User: The target is a bacterial 2-dehydro-3-deoxy-phosphogluconate aldolase: MNKPGRSMFAIAKQKLMPVVIINDVSQAEPLREALKQGGIFTAEVTLRTPNALRIIKIMSEDPDFCVGAGTVLSPGDVDKAQSAGAQFAVSPGLSIAVADECDRAAMPHFPGVATPTEIQRARDLGFNELKFFPAEALGGAQYLKAVVAPFHDMKFIPTGGINLSNVDSYLAVPQVLAVGGSWIVSEKLLAAGDFSAVTSLSREALAQMNSHSS

The starting design is a 66-residue minibinder: MTREEKLALLERLNETIIFLIQNADEIAARLGFSPEEAQQFKENVRSLMGRLAMRRVEIEFELEAE

Computed backbone of the complex, before any changes:
Amino acid sequence: MNKPGRSMFAIAKQKLMPVVIINDVSQAEPLREALKQGGIFTAEVTLRTPNALRIIKIMSEDPDFCVGAGTVLSPGDVDKAQSAGAQFAVSPGLSIAVADECDRAAMPHFPGVATPTEIQRARDLGFNELKFFPAEALGGAQYLKAVVAPFHDMKFIPTGGINLSNVDSYLAVPQVLAVGGSWIVSEKLLAAGDFSAVTSLSREALAQMNSHSS
Amino acid sequence: MTREEKLALLERLNETIIFLIQNADEIAARLGFSPEEAQQFKENVRSLMGRLAMRRVEIEFELEAE
Repeated sequence: MNKPGRSMFAIAKQKLMPVVIINDVSQAEPLREALKQGGIFTAEVTLRTPNALRIIKIMSEDPDFCVGAGTVLSPGDVDKAQSAGAQFAVSPGLSIAVADECDRAAMPHFPGVATPTEIQRARDLGFNELKFFPAEALGGAQYLKAVVAPFHDMKFIPTGGINLSNVDSYLAVPQVLAVGGSWIVSEKLLAAGDFSAVTSLSREALAQMNSHSS
Repeated sequence: MTREEKLALLERLNETIIFLIQNADEIAARLGFSPEEAQQFKENVRSLMGRLAMRRVEIEFELEAE
């Protein structure tokens, strides 16, 4: 069940959140298994494709895999994600209506922010953990470090444009809980059906990120 | 208090918080809260739920480090 804390522990322990755009239902189980073989036990599946909810349902059937829904834009999206078995919801921005529906569903929710005003508003609304999106386009880890410095009690999941060449700069920011990224599950890899590459890229990412964890 | 006892306490608190967050509108209505009071109540419960979730993470990481 969606207990507060289970999703948070999975995200904090893993430090890398794959952001998955996927529509081929036959790839749901092979992708989940490839991620697990690479040491990845949580992922965010975006709701941008027609079969995303079916894919979430298949991935959620494994009790060892923590799947969430990304691109949650409406209360209806929350209800569909919950029914599919999503264990958390991620939004690109902050919506009161989505937040309220996540509360009713007891669904952990990570709204997106980009500026001090948005962070402060999310804090006032009772959020403690936020997506920081779109991270590279905003100015990367240098901008993130500056904008979050006053918010010692907040945690962030920077997402957008992150890869192995820049991930360490984000991990150096004390308020970063995990990073979101798609390079290990790119649309090109999925189009090729190259699940062995998903596994090897996952191992490479975790090896680099864990060598810098304090 | 042992770390296992702390985690058990947090699980009991989590059950109460889930009840509050899922029923916040009904609770506010039955207690006669103004719209502003009802909104503040919901925000406070959401914040507490997140703080308890993060405290659990901290305890579990401390347990693994020992």

How does it sit on the target?

Reply: It uses two helices. On helix 1, N14 and I18 rest against target P4, I21 meets target D103 and A106, and E11 and D25 form salt bridges with target K3 and R104, respectively. Helix 2 runs from K42 and R46, beside target D100, past the target loop at G126, to V57, E60 and F61 around target F9. All structures and binding outcomes here are computed predictions, not measurements.

User: Call the best design so far the parent. Up, down, or flat: how does K42H affect predicted binding?

Reply: Down. In the parent, K42 on helix 2 forms a salt bridge with target D100. Histidine is shorter and mostly uncharged, so it may suit that acidic spot less well, though the candidate has no reliable pose to confirm this.

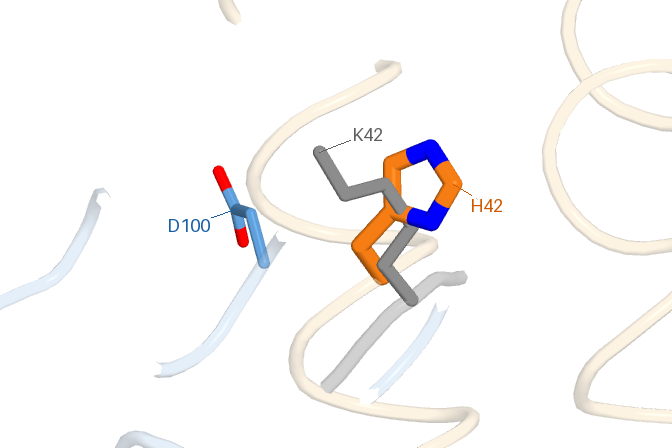
K42H overlaid on the parent's pose near target D100, with the old side chain gray, the new one orange and target residues blue. Only one of the repeated predictions is pictured each time, with dashes for its possible hydrogen bonds; the text goes by what most predictions agree on, which may be fewer bonds.

User: True or false: R46M would cost the binder some of its binding.

Reply: True, a loss is predicted. R46 on helix 2 forms salt bridges with target D100 and D103, hydrogen-bonds to the backbone of target L125, and lies against target G126 and F127. The candidate's placement is uncertain, but methionine cannot supply that polar network.

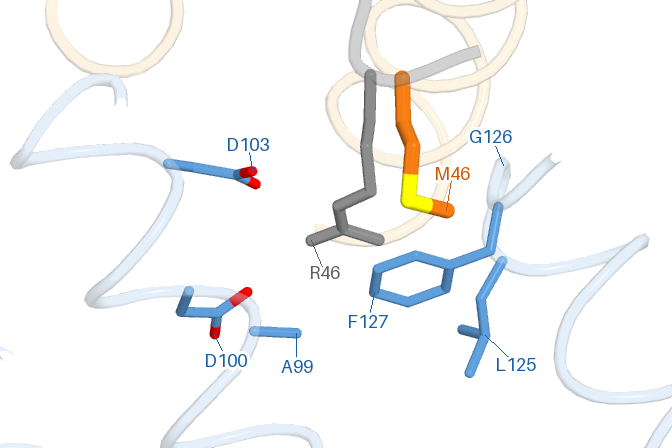
R46M overlaid on the parent's pose, with target D100, D103 and L125.

User: Does R46D leave binding better or worse than the parent's?

Reply: Worse, as modelled. This replacement puts a negative charge where arginine pairs with target D100 and D103. No dependable pose emerges, and repulsion plausibly adds to the loss of those bridges.

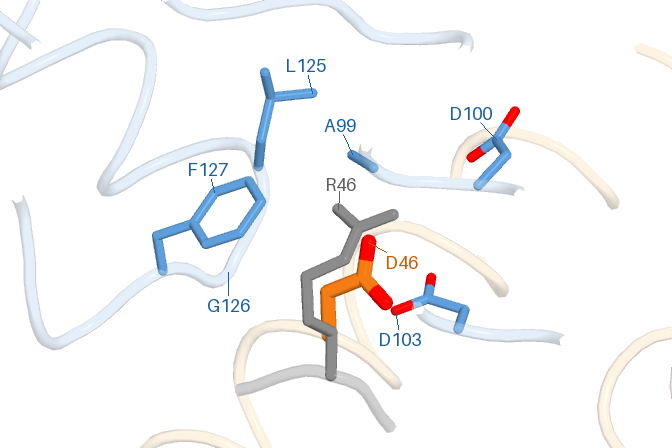
R46D on the parent's pose, beside target D100, D103 and F127.

User: Is binding up, down, or flat with S47Y?

Reply: Down, by prediction. S47 on helix 2 sits close against target G126, and its backbone hydrogen-bonds to target G126 and N128. A tyrosine ring may be too large for so close an approach, though the candidate cannot be placed with confidence.

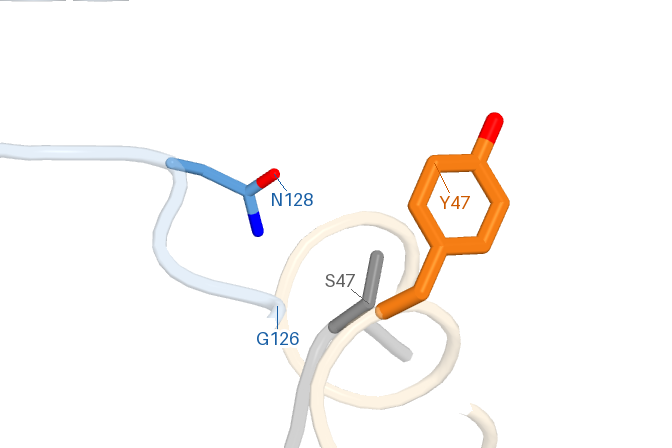
S47Y superimposed on the parent's pose at target G126 and N128.

User: True or false: I21Y would weaken binding.

Reply: True, weaker binding is expected. I21 on helix 1 touches target D103 and A106. With no trustworthy pose for the candidate, one inference is that the bigger side chain holds the helix away from this surface.

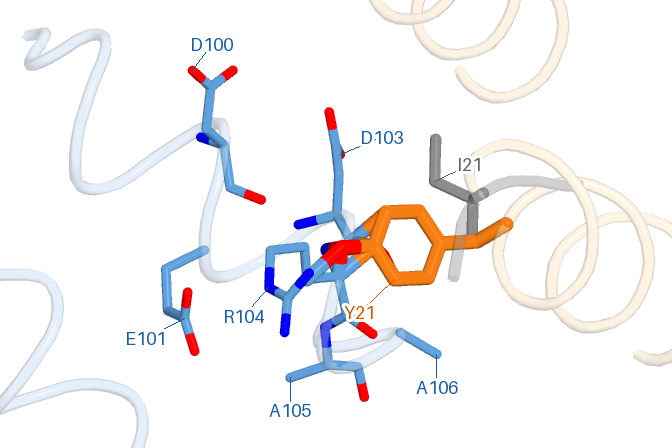
I21Y with target D103, R104, A106 and their neighbours.

User: Tell me whether R46Y binds better or worse than the parent.

Reply: Worse in the prediction, with no settled pose. Tyrosine offers bulk and a hydroxyl, but no positive charge for target D100 and D103. Methionine, aspartate and tyrosine all fall short, suggesting that arginine's charge and reach matter here.

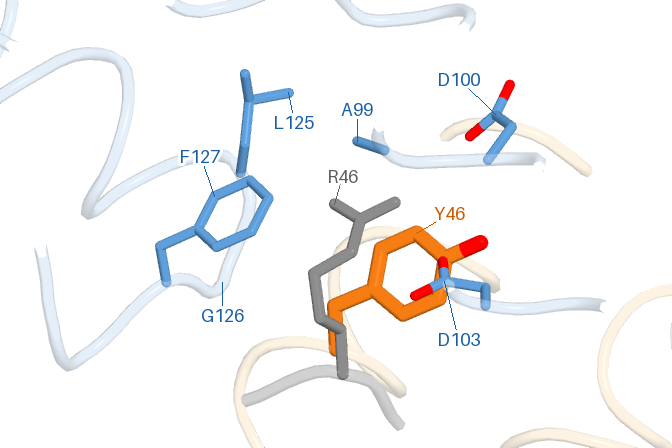
R46Y laid onto the parent's pose among target D100, D103, L125 and G126.

User: Up, down, or flat for I18K?

Reply: Flat, as computed, so the parent stays. On helix 1, I18 contacts target P4, whereas the lysine leans on target A106. Binder M54 also loses touch with target L177. Lysine's long carbon chain may simply trade one modest contact for another.

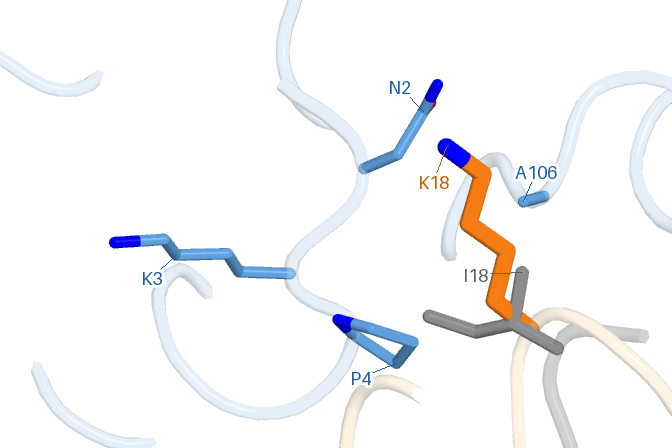
I18K with target N2, K3, P4 and A106.

User: True or false: V57E would cost some binding.

Reply: True, predicted binding falls. V57 on helix 2 nestles against target M8 and F9. The candidate has no reliable placement, but burying a charge against these nonpolar side chains is probably costly.

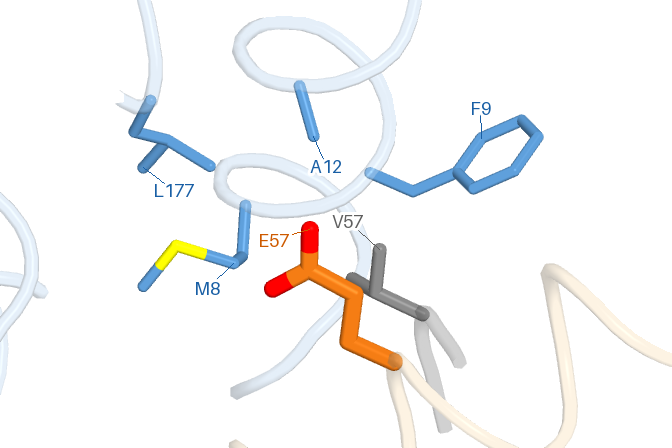
V57E overlaid on the parent's pose near target M8, F9, A12 and L177.

User: Does R56Y leave binding better or worse?

Reply: Better, the prediction says. R56 on helix 2 only grazes target G5, while tyrosine lies against target G5, R6 and F9. Its ring probably covers this helix more fully, and it removes a positive charge near target R6. Binder N14 loses its contact with target P4, as does binder M54 with target L177, yet this candidate becomes the parent.

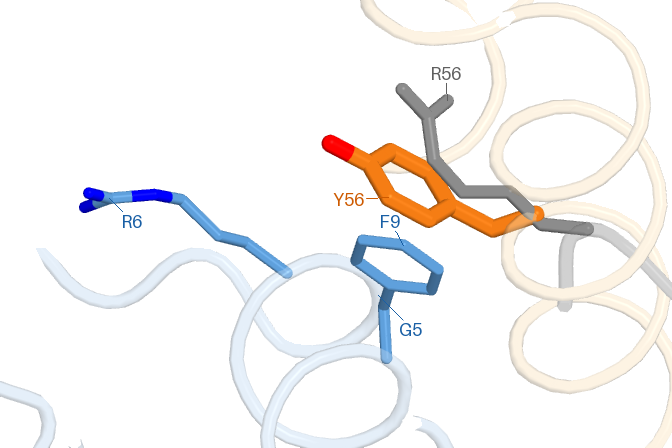
R56Y beside target G5, R6 and F9.

User: Does G50S send binding up, down, or leave it flat?

Reply: Down, and the predicted drop is large. G50 on helix 2 just brushes target N128 and E129. Having no side chain may be what lets the helix pass so near, leaving no room even for serine. The candidate's pose is too uncertain to show a clash.

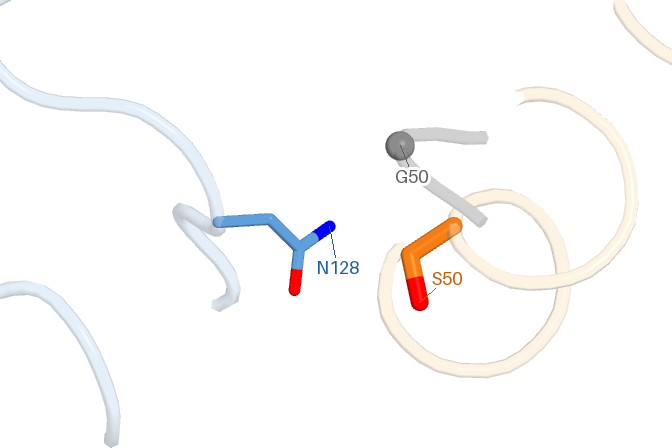
G50S on the parent's pose, next to target N128.

User: True or false: E43I would lose binding.

Reply: False; a large gain is predicted, and E43I joins R56Y in the parent. Both side chains at this helix 2 position rest on target L125, and binder K42 loses its bridge to target D100, so the contacts alone do not explain the gain. Removing a negative charge near target D124 and D100 may relieve repulsion.

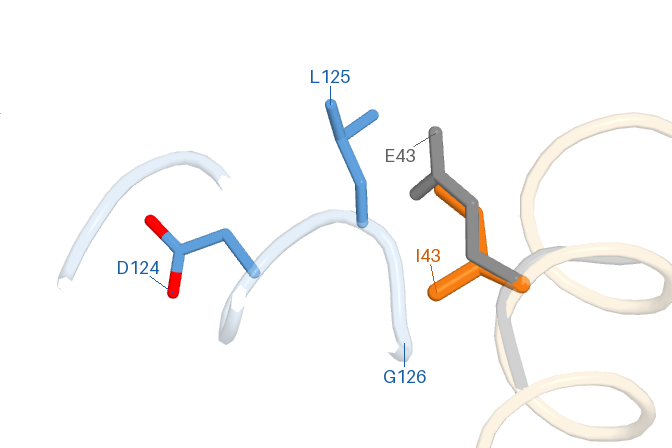
E43I with target D124, L125 and G126.

User: Is I21G better or worse than that parent?

Reply: Far better, as modelled, and it is carried forward. Isoleucine presses on target D103 and A106, while glycine only skims target D103 and R104. The gains lie elsewhere: binder D25 and K42 recover their salt bridges to target R104 and D100, respectively, and binder R46 settles against target D103. Less bulk seems to let these charged partners approach, which also fits the I21Y result.

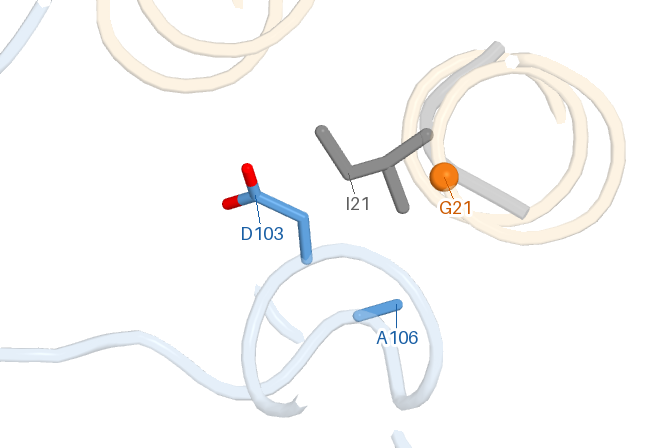
I21G beside target D103 and A106.

User: Up, down, or flat: what does I43N do?

Reply: Predicted binding is flat, and the parent keeps I43. Asparagine contacts target L125 just as isoleucine does. Since a neutral polar residue serves about equally, the E43I gain probably owes more to losing the charge than to adding a hydrophobic group.

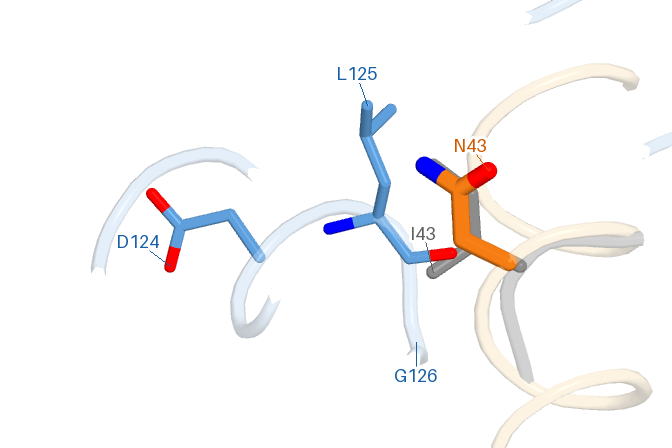
I43N with target D124, L125 and G126.

User: True or false: I17V would give up some binding.

Reply: False; binding is expected to hold. On helix 1, both isoleucine and the smaller valine reach target P4, so the extra carbon appears dispensable. The parent is unchanged.

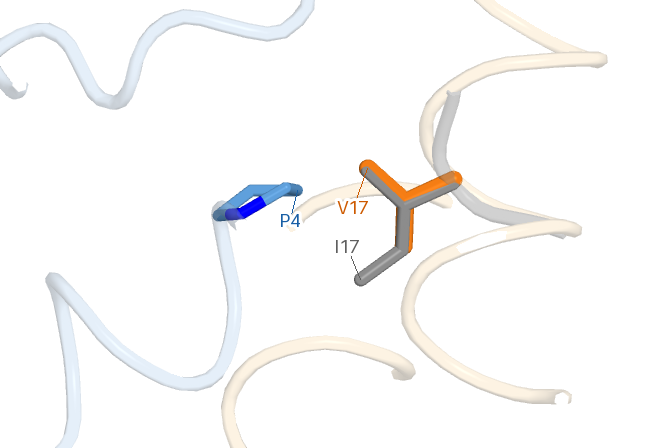
I17V next to target P4.

User: Tell me whether M54W leaves binding better or worse.

Reply: Neither; computed binding is about equal. M54 on helix 2 lies against target M8 and E129. Tryptophan instead hydrogen-bonds to target E129 and reaches target K155 and L177. The new contacts may only offset the old, and M54 stays.

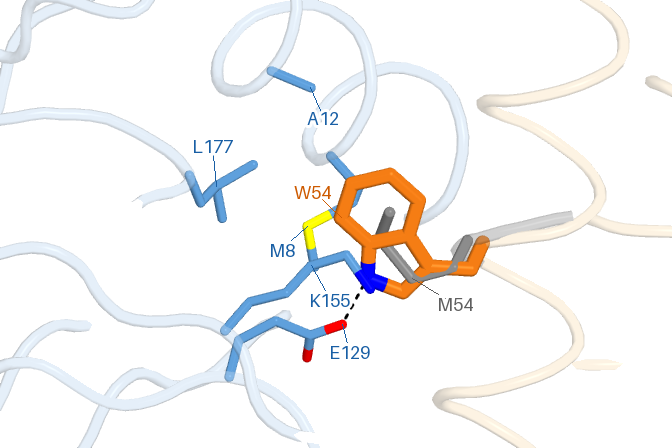
M54W among target M8, E129, K155 and L177.

User: Is S47T up, down, or flat?

Reply: Flat in the prediction, so S47 remains. Threonine makes only glancing contact with target G126 and N128, without the backbone hydrogen bonds seen with serine, and binder M54 slips off target M8. These losses do not explain the even result, but a small residue seems tolerated where tyrosine is not.

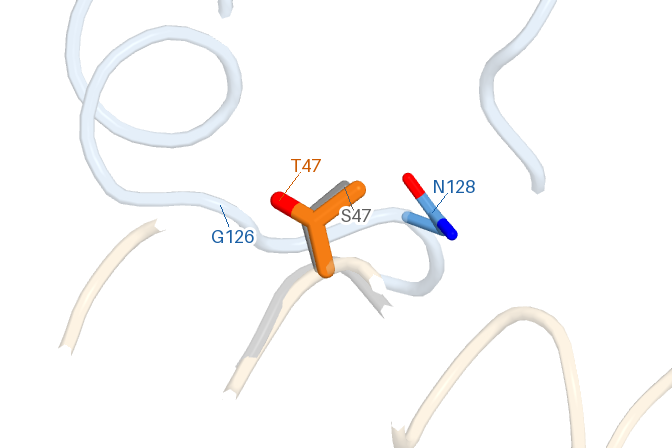
S47T at target G126 and N128.

User: True or false: Q39R would reduce binding.

Reply: False; modelled binding is retained, without a gain. Q39 on helix 2 hardly reaches target I96 and D100, and arginine finds no lasting contact. A positive charge apparently adds little unless placed to pair up. The parent keeps Q39.

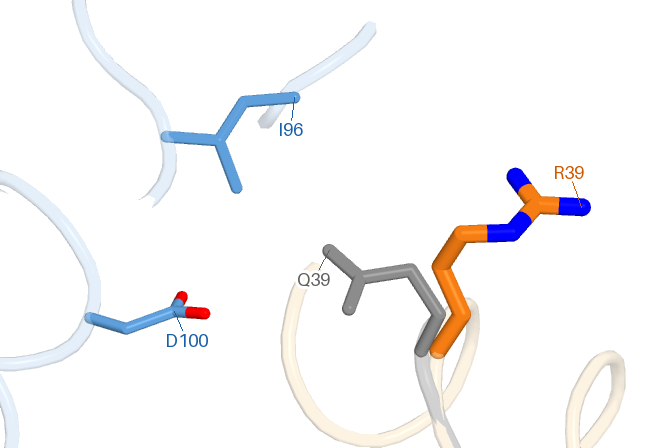
Q39R with target I96 and D100.

User: Does I17Y bind better or worse than the parent?

Reply: Neither, by prediction, and it is not adopted. Tyrosine keeps isoleucine's contact with target P4 and adds target A106, while binder M54 loses target M8. Position 17 seems to accept a range of sizes.

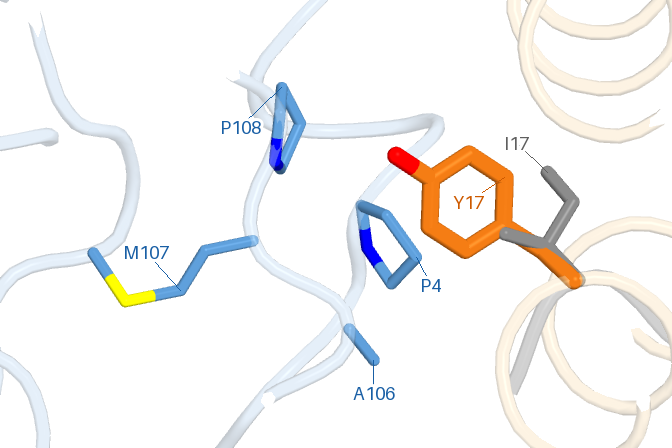
I17Y with target P4, A106, M107 and P108.

User: Which design ranks best overall?

Reply: R56Y+E43I+I21G, which is predicted to bind far better than the start and has a confidently modelled interface.

Its sequence is: MTREEKLALLERLNETIIFLGQNADEIAARLGFSPEEAQQFKINVRSLMGRLAMRYVEIEFELEAE

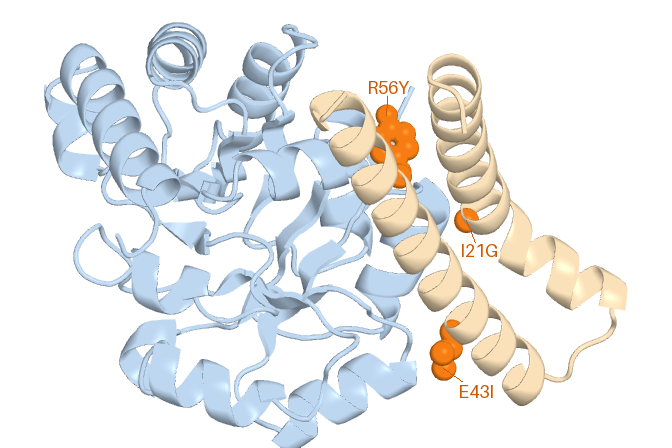
The whole final complex, with the target pale blue, the binder pale orange and the side chains that differ from the start as orange spheres.

User: What does this target want from a binder?

Reply: The predictions favor positive charge aimed at target D100 and D103, above all from binder R46. Lysine is preferred to histidine at binder position 42, although its salt bridge comes and goes, and binder D25 pairs with target R104. Nearby, binder position 43 does better uncharged, with isoleucine or asparagine against target L125.

They also favor nonpolar and aromatic cover for the target helix bearing M8 and F9, supplied by binder Y56 and V57, along with F61, whose role rests on contacts alone. Where the binder approaches closely, small residues do best: glycine at 21 and 50, and serine or threonine at 47. Binder positions 17, 18, 39 and 54 tolerate the replacements tried.

The predictions argue against giving up R46, placing acidic side chains at binder positions 43, 46 or 57, putting large rings at 21 or 47, and adding even a small side chain at 50.